# Binding the helices and strands of a GlcNAc-PI de-N-acetylase

A leucine on one of the target's helices marked this site, offering a hydrophobic patch among polar and charged neighbors. The target was a GlcNAc-PI de-N-acetylase from Bacteroidota, possibly a single domain of it, and the starting design was a 93-residue minibinder. Every structure and binding outcome here was computed, and none was measured.

Target sequence: MNEPLKLYILSPHIDDAAFGLALTISKCANNNIPVTIINCFTVTKWTAIPVENKETIAVSLLRKSEDAAFYKTLNENIKIVNLDLLDAPLRNGYIFQEQPFQQNELDLIEELKNLLEQMVDGLLLCPLGIGSHIDHAICRAAAVKLYDKTDVLFYEDLPYAKRISHQQLELHVKKLEEDLGVSLVNNTDGLLNCNIDKEQAIRLYKSQMNEEISSEIIAHLNDLKGERIWSEETLLNKLRTALQK

Starting binder: DDEDEKLKLNKVLFVDTITFDDDVDRYYIYINDKRYIFVTERVDLETFKIIEEVREEINDKDDAIKFLKDIFDKYFSDFDFKKLFKLRLKRLK

Folding the sequences together gives this model.
């Protein structure tokens, strides 16, 4: 008897899982696969679009409300967990990783790893870490620390993955393969018959969506004809089999 | 800004959402000098404007922990959320 599949998606910030995986999430949920979105750094002041109240609590709550509205349009049974960790600007004032992890970041990685270990009892889909954003890197580092205990897959960070060449992405994946000691494959098949318009749906993140970001996300979707996920082959086959039924 | 600095010195401990039909309820705790302000905001999902806001102030830490536990048990009774709640409680102390 096959164990039922469960999917946990690690989203460094509110919107990252949706940008990378809107169609995948919709298809999984509509095939009765339990989906839990784990948003990590949900205490934030960041908006891409000016908002009326710019205070940190107000922005954090606004973005959580946008996220709730988004997932409700996909499927009412999608669960959202917000960890309420401070985002990079609030912690250190910098966003991009230009040096090895500092001690406070190593401590965060361990804290996040311990939280995930307690919550995740299924497939863990985490960011590939494209674009050097320190919060994405922390999330991937935490998931990698669980690799021997947890089935881990990787999604492409958007819009960042659109902003690098195919060669740069392959080099990034090759480095990850070396660090893990495994071979990673990819697949975009099985998303062709999704019943949502990704371009329309992601605009529910009104505080974050401008034309440049929207066009980059949709261009990447069109270039790949889907949403690309990297993992060991057996895990991708497990996910694909569940989505075909 | 002074409000941003005040926020960094005063912790938001618990923030969550519960989705109902056409609205979402939001919860947070603001902590300043052992004052615990529990805020519930009902928000329109189409406009993201606050429809209703209720604030409660609790000045005793043990009472605040009990209040938060009662809210969590009422809304978040599954196993995974109970583990997350315990970890959040450690940050409250």
């Amino acid at each position: 008897m096959n164990e039922p599949l469960k999917l946990y998606i690690l989203s460094p910030h509110i919107d990252d899982a949706a940008f990378g995986l809107a169609l995948t999430i919709s298809k999984c949920a509509n095939n009765n696969i339990p989906v839990t979105i784990i948003n990590c750094f949900t205490v934030t002041k960041w908006t891409a679009i000016p908002v009326e109240n710019k205070e940190t609590i107000a922005v954090s709550l606004l973005r959580k409300s946008e996220d709730a509205a988004f997932y409700k349009t996909l499927n009412e049974n999608i669960k959202i967990v917000n960890l309420d960790l401070l985002d990079a600007p609030l912690r250190n004032g910098y966003i991009f990783q230009e040096q090895p992890f500092q001690q406070n970041e190593l401590d965060l990685i361990e804290e996040l790893k311990n939280l995930l270990e307690q919550m995740v009892d299924g497939l863990l889909l985490c960011p590939l870490g494209i674009g050097s954003h320190i919060d994405h890197a922390i999330c991937r580092a935490a998931a990698v620390k669980l690799y021997d205990k947890t089935d881990v897959l990787f999604y492409e960070d958007l819009p960042y993955a659109k902003r690098i060449s195919h060669q740069q992405l392959e080099l990034h994946v090759k480095k990850l393969e070396e660090d893990l000691g495994v071979s990673l494959v990819n697949n975009t098949d099985g998303l062709l018959n999704c019943n949502i318009d990704k371009e329309q749906a992601i605009r529910l993140y009104k505080s974050q969506m401008n034309e440049e970001i929207s066009s980059e996300i949709i261009a990447h979707l069109n270039d790949l004809k889907g949403e690309r996920i990297w993992s060991e082959e057996t895990l991708l086959n497990k996910l694909r089999t569940a989505l075909q039924k | 800004d002074d409000e941003d600095e005040k926020l960094k010195l005063n912790k938001v401990l618990f923030v969550d959402t519960i989705t109902f039909d056409d609205d979402v309820d939001r919860y947070y705790i603001y902590i300043n000098d052992k004052r615990y302000i529990f805020v519930t905001e009902r928000v329109d999902l189409e406009t993201f404007k606050i429809i209703e806001e209720v604030r409660e102030e609790i000045n005793d830490k043990d009472d605040a922990i009990k209040f938060l536990k009662d809210i969590f048990d009422k809304y978040f009774s599954d196993f995974d959320f109970k583990k997350l709640f315990k970890l959040r409680l450690k940050r409250l102390k």

The binder's first two strands lay against the target helix carrying that leucine, L61, while its third helix reached target N82, D84, L115 and Q118. Each candidate made replacements in the reference, the best design up to that point, and was compared with it.

## The strands and their surroundings

The first candidate was Y28->M/D78->Q. Y28, on the binder's second strand, had rested on target I57 and L61, and loop residue D78 had formed a salt bridge with target K79. The pair was predicted to be damaging. No reliable binding mode emerged, and losing either the ring or the charge could have been responsible.

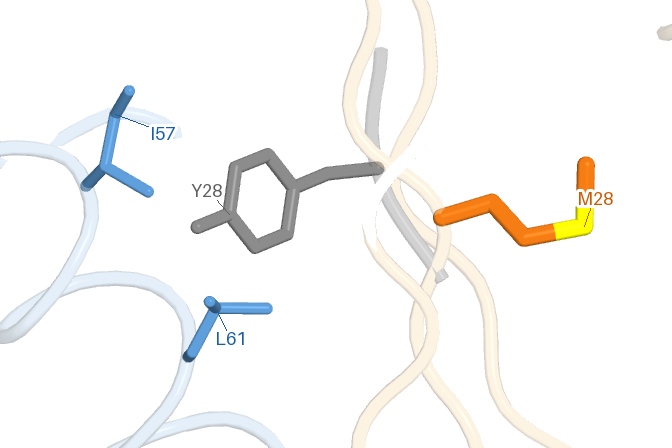
Y28->M is overlaid on the earlier pose beside I57 and L61, with the old side chain gray, the new one orange and target residues blue. Throughout, dashed lines are the polar contacts of just the one model drawn; the discussion ignores those that don't recur across predictions.

V15->F enlarged a first-strand residue that had no persistent target contact. The prediction was that it was damaging, and the binder could not be placed with confidence. A ring may have been too bulky here.

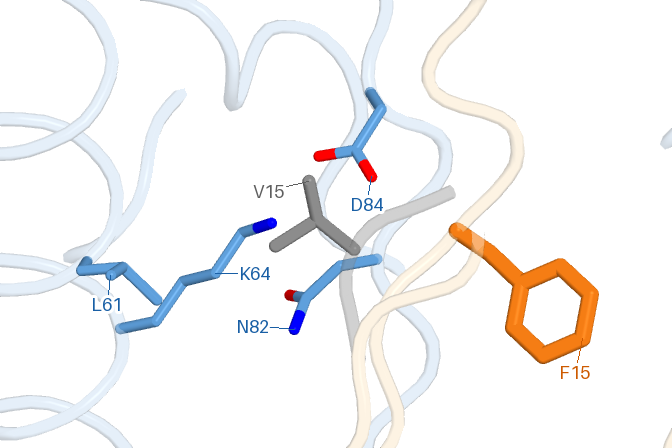
V15->F is shown with target L61, K64, N82 and D84.

In L7->A/F14->Y, the first-helix leucine had made no regular contact, and the first-strand phenylalanine had only grazed target D84. This too was predicted to be damaging. The docking became uncertain, leaving the effects of the shortened side chain and the added hydroxyl unresolved.

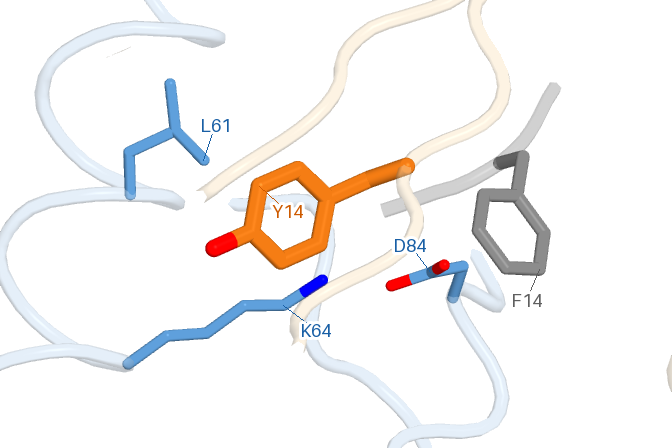
F14->Y is superimposed on the earlier pose near target L61, K64 and D84.

## The first and third helices

D4->E/K8->A changed two first-helix residues, neither in steady contact with the target. The replacements were predicted to be tolerated, with no clear gain. Both new residues stayed off the interface, which may explain the indifference, although binder T19 left target K72. The starting design remained the reference.

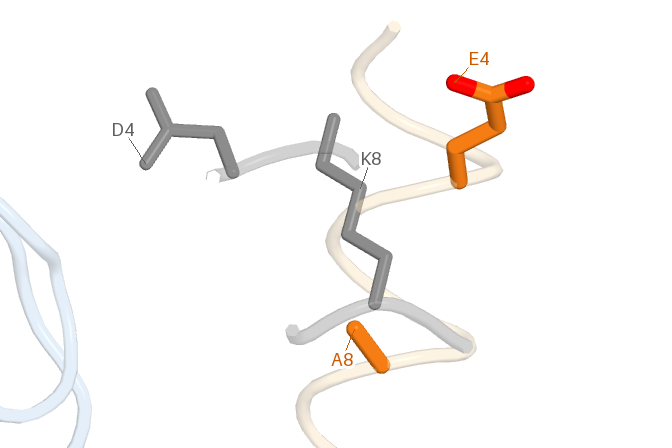
D4->E/K8->A is shown with the old binder overlaid on the new pose and no target residue close enough to draw.

K83->I/R88->K altered the third helix. K83 had leaned on target Q118, while R88 had paired with target D84 and hydrogen-bonded to the backbone of target N82. The combination was predicted to be strongly advantageous and became the reference. I83 reached target M119 as well as Q118, and K88 kept only the salt bridge. Better hydrophobic packing plausibly outweighed the loss of contacts at binder D78 and L87, but neither replacement was tested alone.

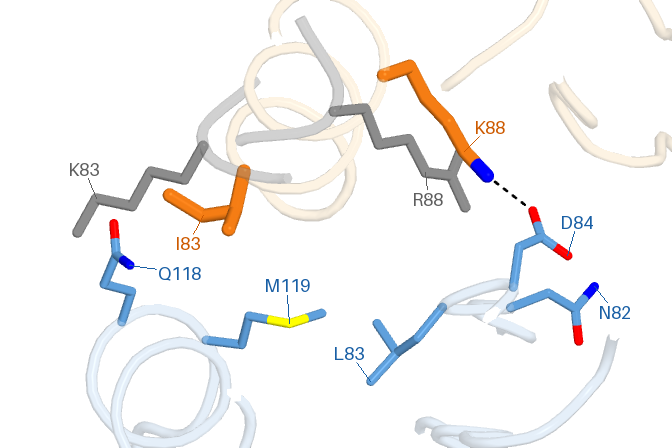
K83->I/R88->K is shown among target N82, L83, D84, Q118 and M119.

D4->L returned to a first-helix aspartate that stood clear of the target. It was predicted to be damaging. The leucine made no contact either, so the interface offered no explanation. Since glutamate had been accepted, an acid may suit the start of this helix.

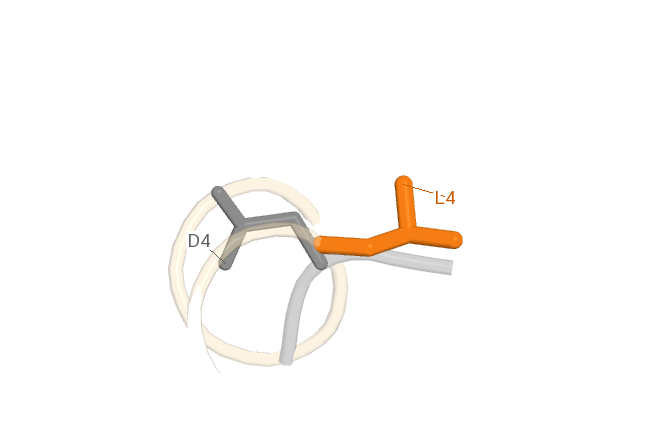
D4->L is shown with no target residue within drawing range.

D80->I replaced a third-helix aspartate that had no lasting partner on the target. This replacement was predicted to be advantageous and was carried forward. The isoleucine settled against target Y8, V81 and M119, apparently filling a hydrophobic patch poorly suited to a carboxylate. Binder D78 regained its salt bridge, while binder K6 lost a hydrogen bond to the backbone of target R91.

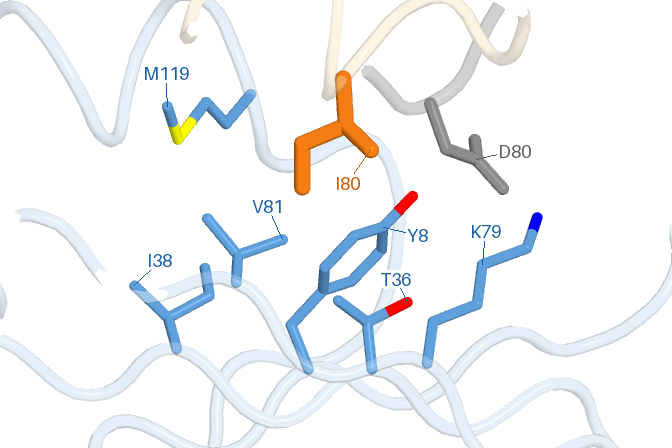
D80->I is shown with target Y8, T36, I38, K79, V81 and M119.

## Along the target's L61 helix

E5->L/F14->W came next. Binder E5 had hydrogen-bonded to target T56, close to the like charge of target E55. In this reference, F14 was nestled among target V43, I57, S60, L61 and D84. The candidate was predicted to be severely damaging. L5 traded the hydrogen bond for packing on target T56 and L90, and W14 lost V43 and L61. The larger ring probably fitted poorly, though L5 may have contributed.

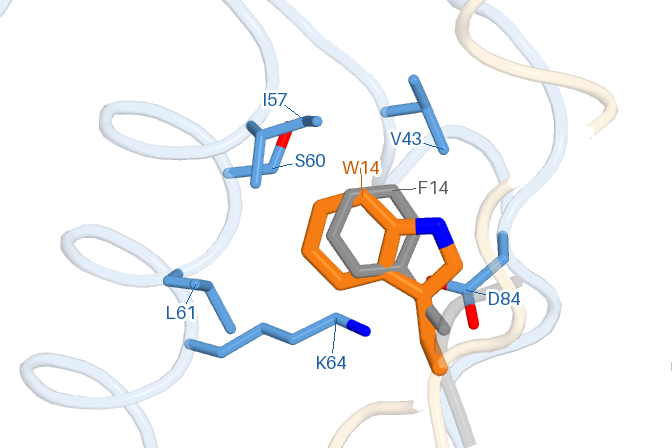
F14->W is shown with target V43, I57, S60, L61, K64 and D84.

E5->Q/F48->Y neutralized the same glutamate and added a hydroxyl to a loop ring that had covered target L62, S65, E66, A69 and K206. Predicted to be tolerated, the pair left the reference in place. Y48 kept those contacts and added a hydrogen bond to the backbone of target L204, while Q5 withdrew from the target. Either the effects canceled or neither mattered much.

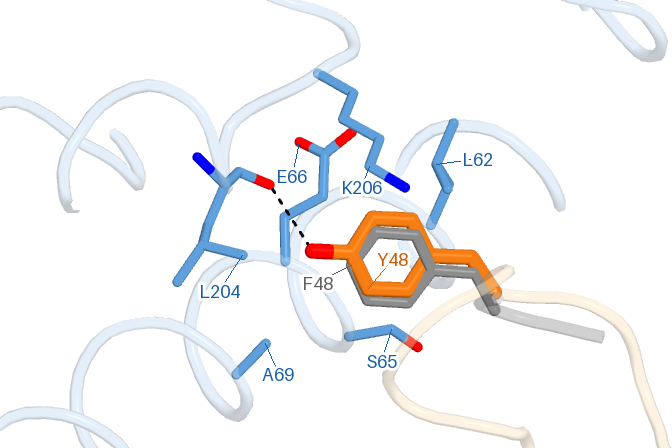
F48->Y is shown with target L62, S65, E66, A69, L204 and K206.

D16->N/R26->P changed both strands. D16 had hydrogen-bonded to target N82, and R26 had lain on target L61, bonding to its backbone and to target S65. The result was predicted to be highly damaging. N16 bonded to the backbone of target I80 and N82, but P26 kept only the L61 packing, and binder T19, V24 and L45 lost contacts along the helix. Proline cannot donate hydrogen bonds and tends to distort strands, making it the likelier cause.

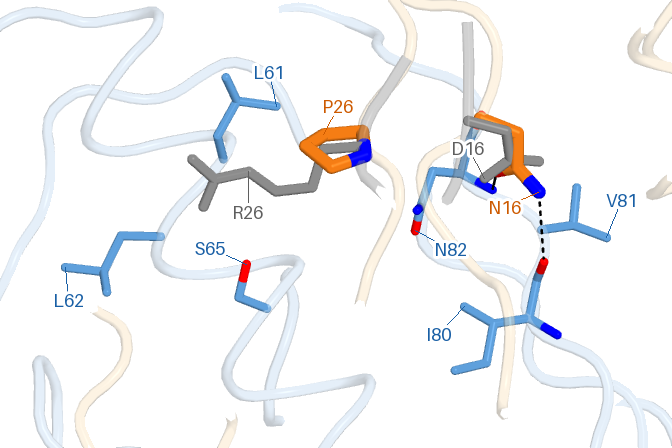
D16->N/R26->P is shown with target L61, L62, S65, I80, V81 and N82.

K8->Y put a ring where the first-helix lysine had just brushed target E55. It was predicted to be tolerated and was not kept. The tyrosine reached target I57, but that extra packing evidently added little.

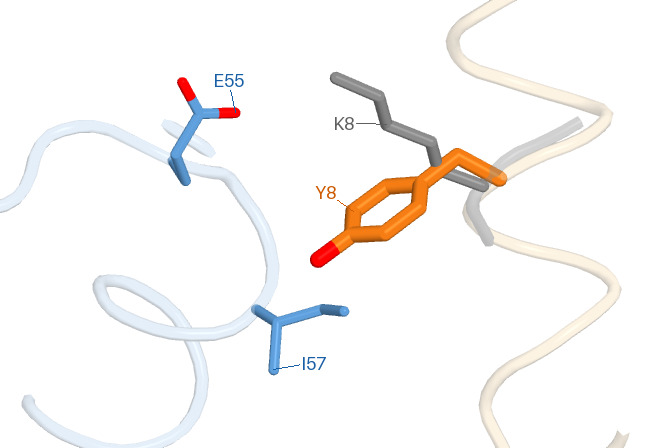
K8->Y is shown beside target E55 and I57.

## The loops and the polar contacts

I50->L/F76->H changed two loop residues without stable target contacts. The pair was predicted to be advantageous and became the reference. Neither new residue engaged the target steadily. Elsewhere, binder K6, T19 and F81 gained contacts while D16, D21 and V24 lost some. The loops may have shifted the fit indirectly, but the contacts did not establish a cause.

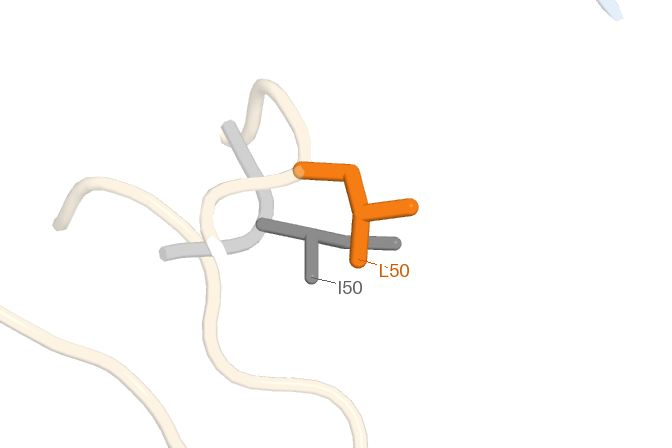
I50->L is shown with no target residue near enough to appear.

R26->E/L87->I reversed the charge of the arginine that had touched target L61 and S65, and reshaped the third-helix leucine that had rested on target L115. The change was predicted to be severely damaging, and no dependable complex was obtained. Together with the proline candidate, this suggested a need for arginine's reach and hydrogen-bond donors, although both candidates carried a second replacement.

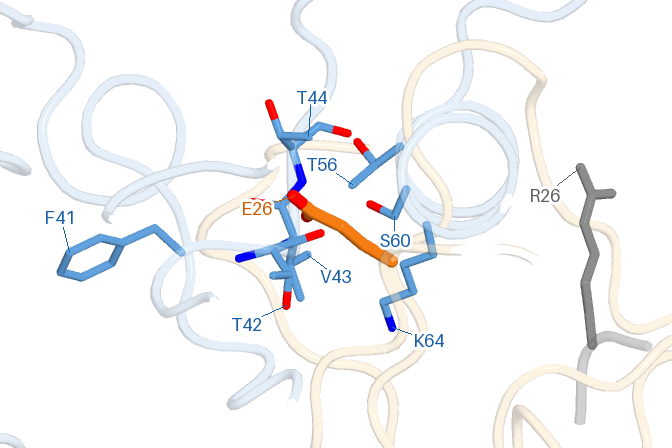
R26->E is overlaid on the earlier pose, with target residues including V43, T56, S60 and K64.

In T17->A/L45->I, the first-strand threonine had lain against target K64, and the loop leucine against target A69 and K72. These modest alterations were predicted to be very damaging. The binder's placement became unreliable, perhaps because a shorter or differently branched side chain no longer matched the helix surface.

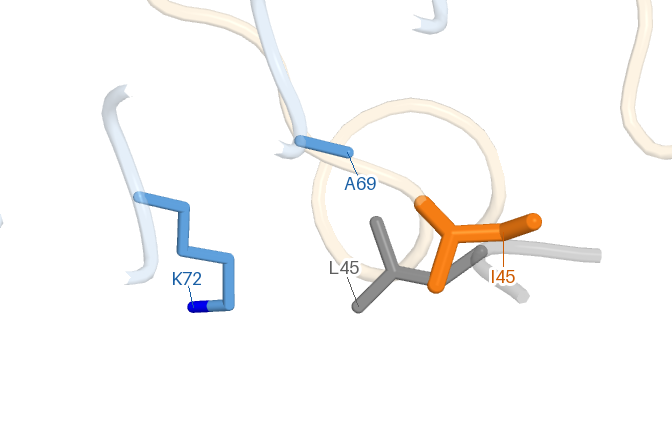
L45->I is superimposed on the earlier pose next to target A69 and K72.

K88->L removed the third-helix charge that had paired with target D84. On its own, it was predicted to be strongly damaging. The leucine found no steady partner, and other contacts rearranged, with binder E5 and K6 losing hydrogen bonds. Because arginine and lysine had both formed the salt bridge, positive charge seemed to be what this position needed.

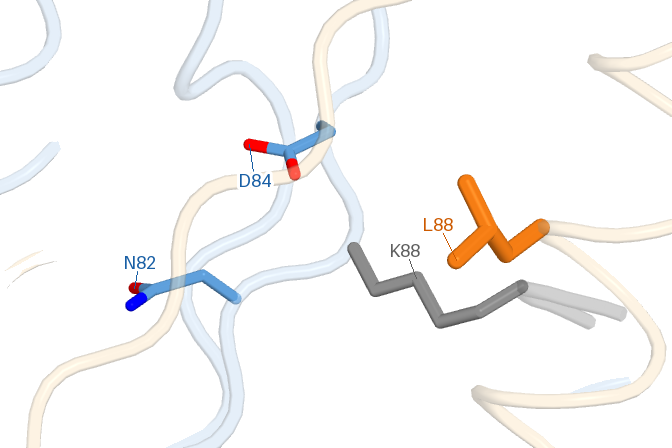
K88->L is shown with target N82 and D84.

## What the target wants

The best design carried I50->L/F76->H/D80->I/K83->I/R88->K. Its interface was modelled with confidence, and it was predicted to bind far better than the start.

Final binder: DDEDEKLKLNKVLFVDTITFDDDVDRYYIYINDKRYIFVTERVDLETFKLIEEVREEINDKDDAIKFLKDIFDKYHSDFIFKILFKLKLKRLK

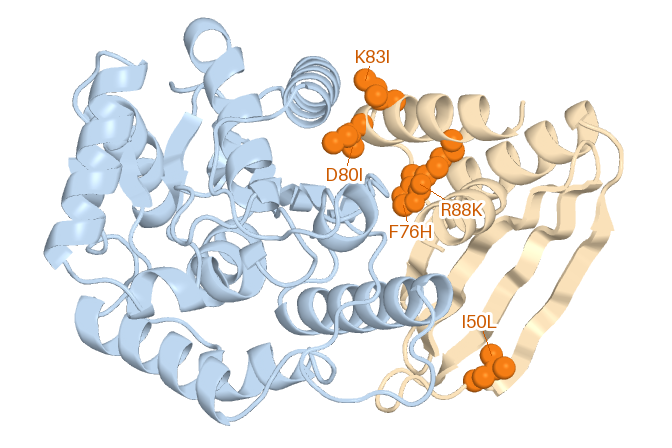
The final complex is shown with the target pale blue, the binder pale orange and side chains that differ from the start as orange spheres.

The predictions favored a third helix with hydrophobic side chains at binder positions 80 and 83, both reaching target M119, and a positive charge at 88 facing target D84. Single replacements supported I80 and K88 directly, whereas the evidence for I83 came from a pair.

Along the target's L61 helix, they favored keeping binder F14 in its hydrophobic niche, R26 across target L61 and S65, and an aromatic ring at 48. Binder T17, Y28 and L45, along with D78 opposite target K79, also appeared worth preserving, though each was changed only in a pair. Binder position 8 was permissive. The predictions argued against leucine at 4 or 88 and phenylalanine at 15 and, less certainly, against larger rings at 14 and proline or glutamate at 26.